Side-chain swaps in a minibinder for a monooxygenase

The target was antibiotic biosynthesis monooxygenase from Chloroflexota.

Target sequence: MVHVIVRHTVDDFARWKPYFDSDAGTRQAAGSQGGMLLRGAGNPNEVVIFFRWDSLENVQEFIHAPALAEVMQQAGVMGMPDFTFLEKVEEFTA

Starting binder sequence: SKRERRRAAIENSEAQERDFKDRAEALRAAIARQEAAGKKPSEDSEPFKKLLEELRDSEDGLAHVRKNIAYLRSQ

The predicted pose of the binder on its target:
């Protein structure tokens, strides 16, 4: 299990969100285990996604696929997304 | 397994497809009511313009999810 933070800006969150939703099945087939979709409290076009993936290999294959680059352009993603690959150390409740 | 993940992915995508379809239908009905009330598709009318934008977004999602379903089914 690998954790990934994805950060990027979109030109219009409402235009982008349907593309994100539409790819849910494709992400699931590729090895995504779900996550949390966040956006800037002061700027809804700042997008942050916490993902869980079954392996580093699978998530790297997914994010480097040319089809994803095309979808991000269609969805209005501005610039290059920032990817941070992480290992979970612990979960806490307080 | 890959087969179980693919089946779940298709089911998830089909649920998304239904949501987009229902949303688009509701928006088309709302737009039709605005037109029947004498409103015109004008970029000067913010509430009507927003309905048109929401319909476009829902139809884009619908088209994309259908493409993904076709791809997943072809595997």

All structures and binding effects described here came from prediction, and none was measured.

Swapping in A8V was predicted to leave the design a weaker binder. The binder's Ala8, in its first helix, had only grazed the target's Gln28, and with valine the complex could not be modelled reliably. A branched side chain may have suited the helix poorly.

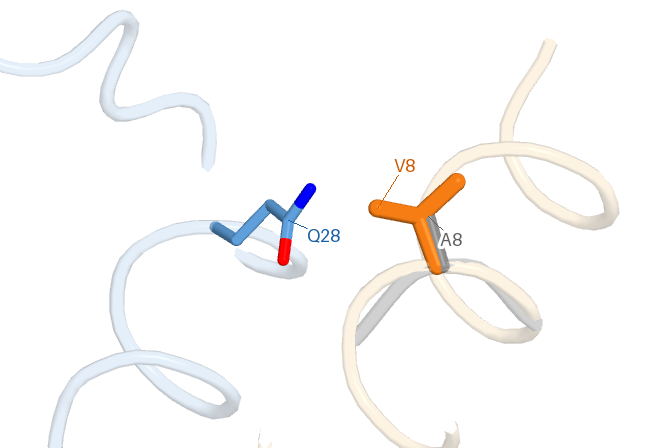
A8V beside target Gln28, laid onto the earlier pose, with the old side chain gray, the new one orange and target residues blue. Here and below, any dashes link polar atoms that lie close in one sampled model; some don't hold up in repeat predictions, and the text doesn't count them.

The R5K candidate was expected to bind less tightly than the starting design. Binder Arg5, also in the first helix, had brushed the target's Gln28, Ala29 and Asp54. Lysine kept the charge but gave no dependable pose, so arginine's reach or broad guanidinium group may have mattered.

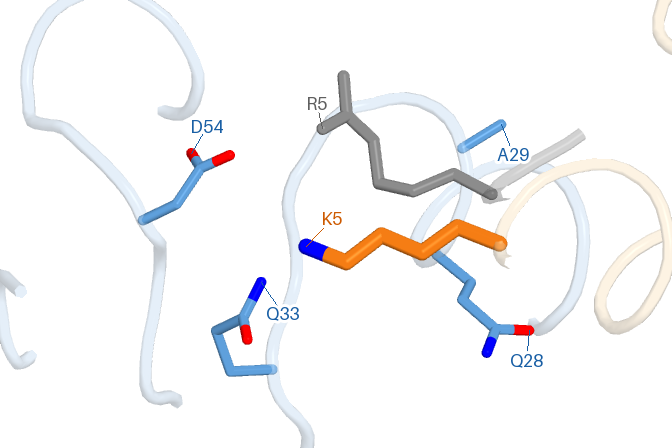
R5K with target Gln28, Ala29 and Asp54.

Once S13T was introduced, the predicted interaction weakened. Ser13 of the binder's first helix had lightly touched target Gly25, and threonine left the binder's placement uncertain. Its extra methyl group perhaps crowded the target's backbone.

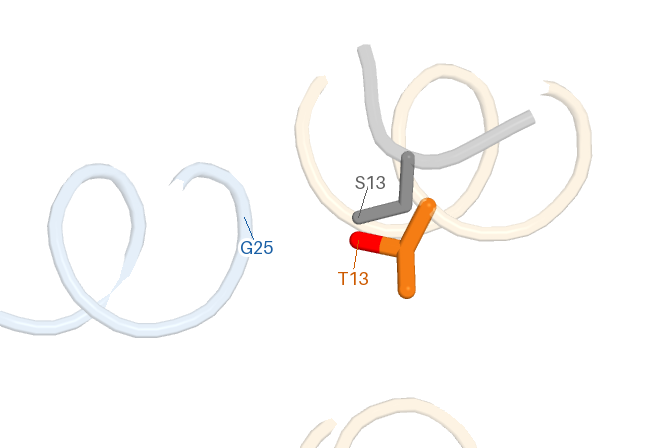
S13T with target Gly25.

Swapping in L72N made for a weaker binder in the prediction. Leu72, late in the binder's second helix, had skimmed the target's Gly25, Thr26 and Ala29. Asparagine yielded no trustworthy complex, possibly because a polar amide was a poor match for that small, largely nonpolar patch.

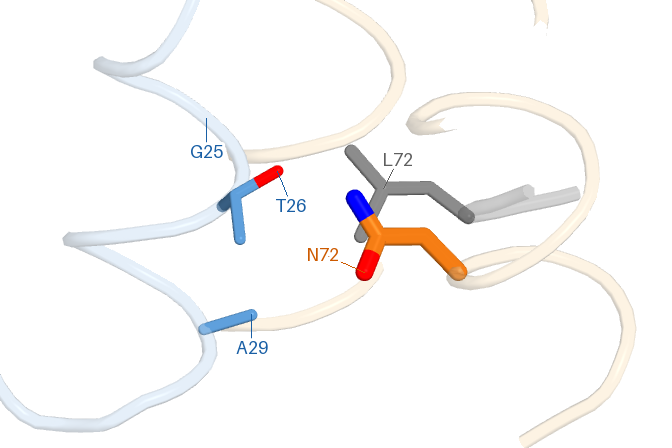
L72N with target Gly25, Thr26 and Ala29.

Taken alone, A9K was expected to loosen binding. Ala9 of the binder's first helix had rested against target Gly25 and Ala29, and lysine produced no settled binding mode. Such small target residues let a helix approach closely, which probably left little room for a long side chain.

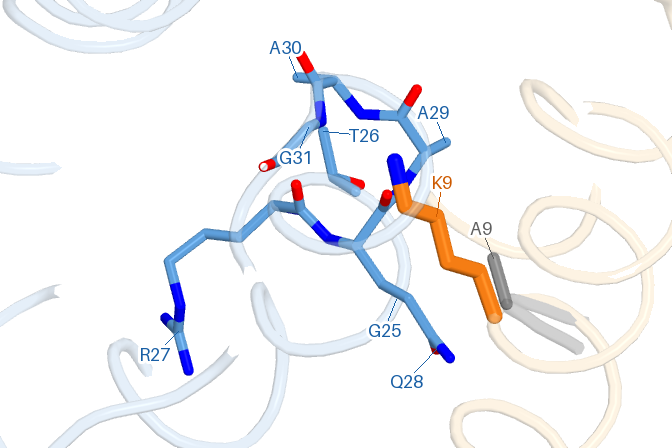
A9K laid onto the earlier pose, with target residues Gly25 through Gly31.

With N68L introduced, the modelled interaction weakened. Asn68, in the binder's second helix, had hydrogen-bonded to the target's Asp23 and to the backbone of its Ser22. Leucine is similar in size, but its side chain can make neither bond, which likely explained why the pose became unreliable.

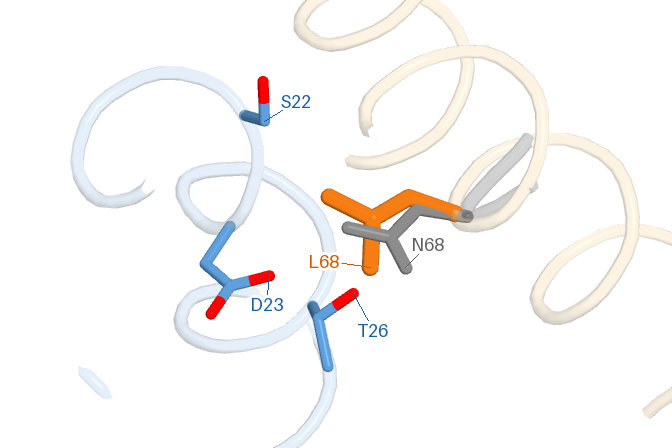
N68L laid onto the earlier pose, with target Ser22, Asp23 and Thr26.

Swapping in F20M left a roughly equally good binder, by prediction. Phe20 of the binder's first helix had lain against target Pro18 and Ser22. Methionine kept those contacts and also reached Asp21, suggesting that a flexible hydrophobic chain could stand in for the ring. With no clear gain, the swap was not kept.

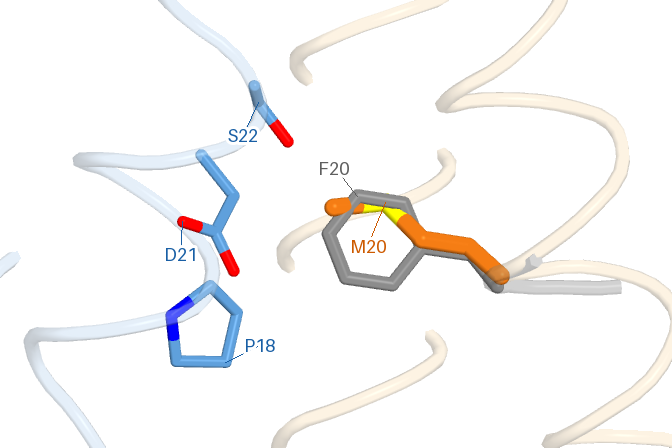
F20M with target Pro18, Asp21 and Ser22.

The D57E candidate was expected to bind less tightly than the best design so far, still the starting sequence. Asp57, in the binder's second helix, had leaned on target Arg15. Glutamate preserved the charge, yet no convincing complex emerged, perhaps because the longer chain did not fit.

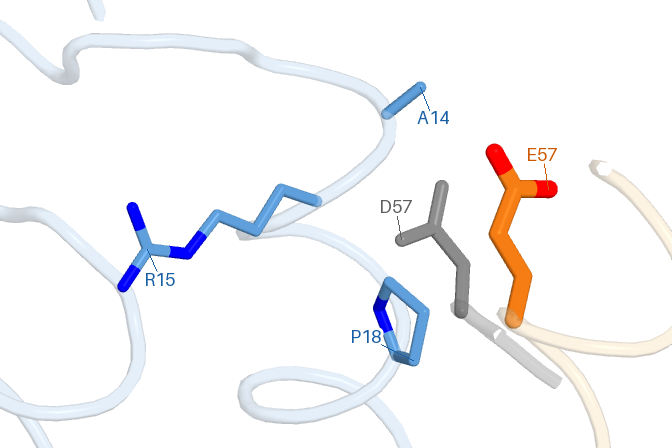
D57E with target Ala14, Arg15 and Pro18.

Once D60L was introduced, the computed interaction weakened. Binder Asp60, a turn further along, had sat against target Tyr19. Leucine might seem a natural partner for an aromatic ring, but it left the pose in doubt. The contacts offered no clear reason.

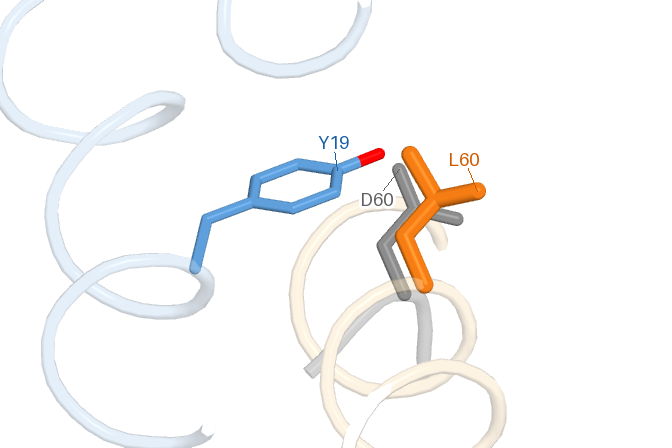
D60L with target Tyr19.

Swapping in H64L gave a weaker predicted binder. His64, in the binder's second helix, had nestled against the target's Tyr19, Ser22 and Val71 while hydrogen-bonding to Asp23. With leucine the binder could not be placed reliably. The site apparently favored a side chain that combined a flat surface with a polar group.

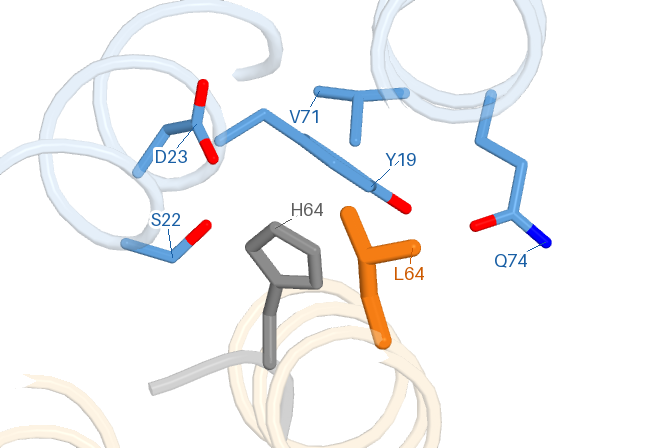
H64L with target Tyr19, Ser22, Asp23 and Val71.

Taken alone, R5F was expected to bind the target less tightly. Phenylalanine removed the charge that binder Arg5 had held near target Asp54, and no dependable pose resulted. Since lysine had also fared worse, neither bulk nor charge alone seemed able to replace arginine.

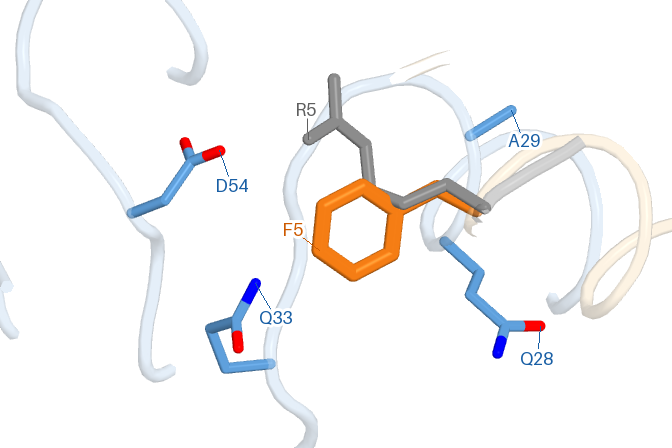
R5F laid onto the earlier pose, with target Gln28, Ala29 and Asp54.

After F20A was introduced, the predicted interaction weakened. Alanine removed the binder ring that had covered target Pro18 and Ser22, and the arrangement of the complex became uncertain. Together with the methionine result, this suggested that the position needed hydrophobic bulk, though not necessarily a ring.

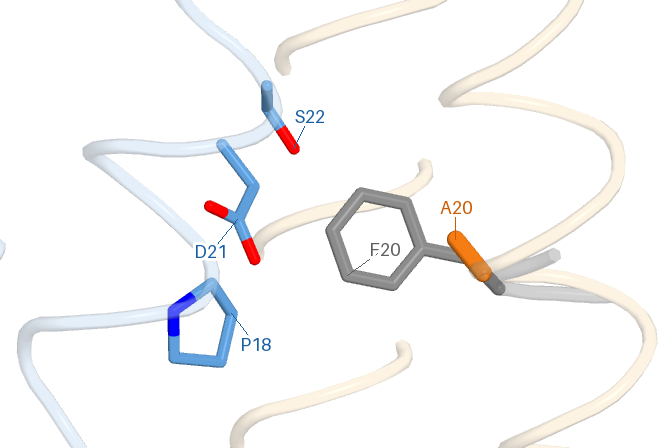
F20A with target Pro18, Asp21 and Ser22.

Swapping in D57N was predicted to make the design a far stronger binder. Where binder Asp57 had rested against target Arg15, Asn57 hydrogen-bonded to the backbone of target Ala14. An amide can donate a hydrogen bond, which the carboxylates of aspartate and glutamate cannot, and this plausibly explained the gain. It came even though binder Glu53 now lay near the like-charged target Asp12. This candidate became the best design so far, and D57N was carried forward.

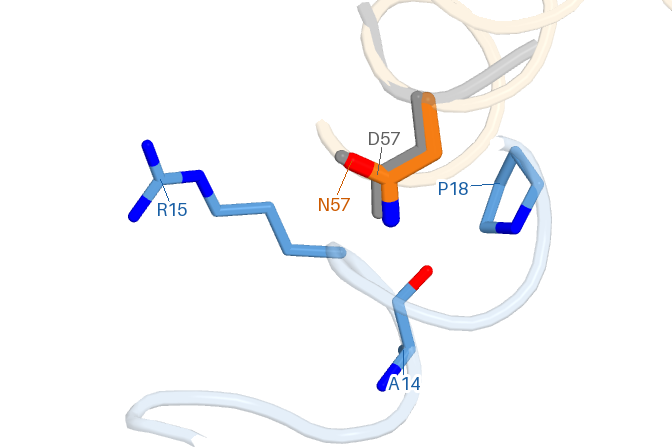
D57N with target Ala14, Arg15 and Pro18.

The Q16D candidate was expected to bind far less tightly than the D57N design. Gln16 of the binder's first helix had lain against target Asp21, whereas the shorter aspartate only grazed Asp21 and Ala24. The backbone hydrogen bond from binder Gly61 to target Ser22 also disappeared. Repulsion between the neighboring carboxylates may have disturbed the wider fit.

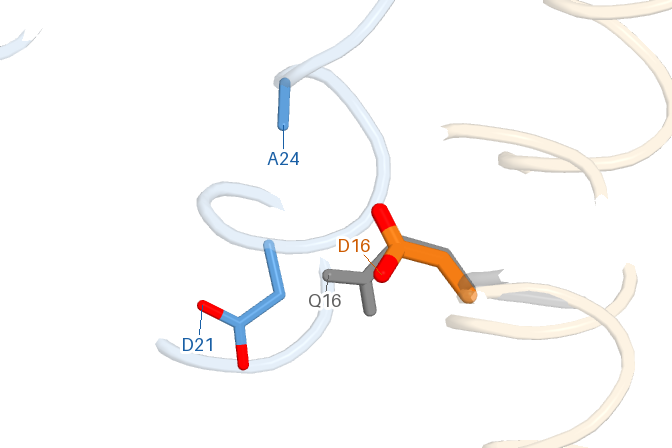
Q16D with target Asp21 and Ala24.

Once A9Y was introduced into the D57N design, the modelled interaction weakened sharply. Tyrosine replaced the small binder side chain facing target Gly25 and Ala29, and no credible pose remained. As with lysine, the likely trouble was too much bulk in a narrow space.

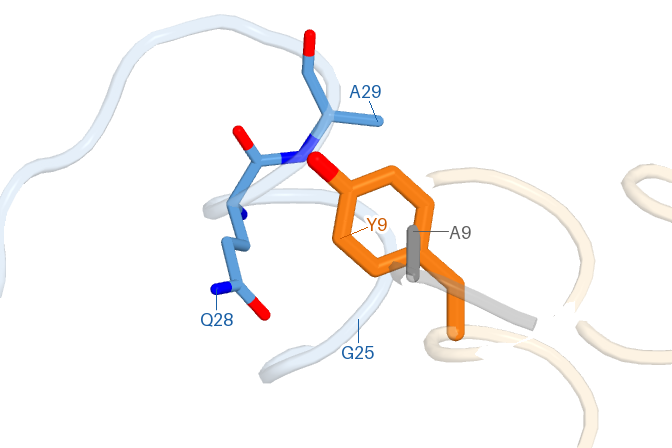
A9Y with target Gly25, Gln28 and Ala29.

Swapping in A9G was predicted to leave a far stronger binder than the D57N design. Binder Gly9 only brushed the target's Gly25, Gln28 and Ala29, where alanine had pressed on Gly25 and Ala29, but binder Asn12 now settled against target Ala24. Glycine usually destabilizes a helix, yet removing the methyl group may have let this one seat better, consistent with the poor results for lysine and tyrosine. The swap was kept.

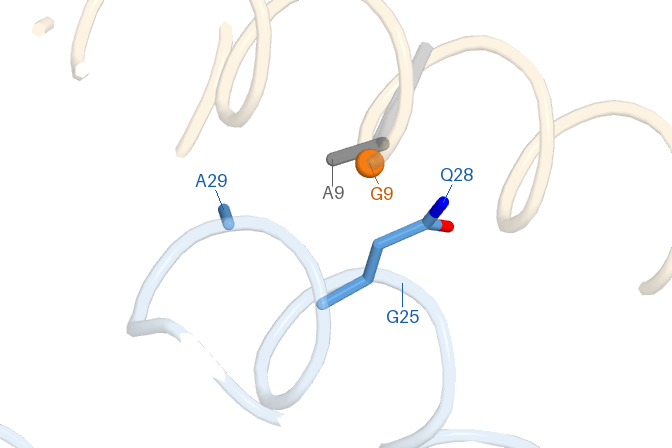
A9G with target Gly25, Gln28 and Ala29.

The best design overall carried D57N and A9G. It had a confidently modelled interface and was predicted to bind far better than the start.

Final binder sequence: SKRERRRAGIENSEAQERDFKDRAEALRAAIARQEAAGKKPSEDSEPFKKLLEELRNSEDGLAHVRKNIAYLRSQ

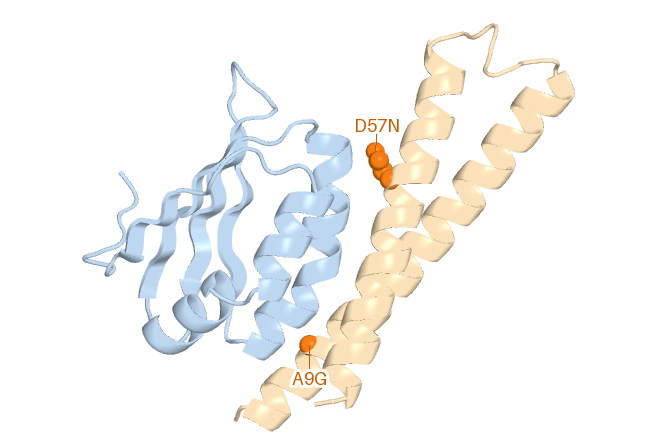
The whole final complex, with the target pale blue, the binder pale orange and the changed positions, A9G and D57N, as orange spheres.

The predictions favored a binder whose two helices fitted closely against the target's helical surface from Ala14 to Ala29. On the binder's first helix, they favored glycine at position 9, opposite target Gly25 and Ala29, neutral glutamine at 16 beside target Asp21, and phenylalanine or methionine at 20 over target Pro18 and Ser22. Binder Asn12 hydrogen-bonded to target Gln28, though it was never varied. Arginine was preferred at position 5, and in the final model it formed a salt bridge with target Asp54 and a hydrogen bond to the backbone of target Ala29.

On the binder's second helix, the predictions favored hydrogen-bonding side chains: Asn57 for the backbone of target Ala14, His64 for target Asp23, and Asn68 for target Ser22, Asp23 and, in the final model, Thr26. Binder Gly61 added a backbone hydrogen bond to target Ser22, while Asp60 and Val65 lay against the target's Tyr19 and Ser22, respectively.

The predictions disfavored added bulk at binder positions 8, 9 and 13, aspartate at 16, alanine at 20, an acidic side chain at 57, leucine in place of the polar residues at 60, 64 and 68, and asparagine in place of Leu72.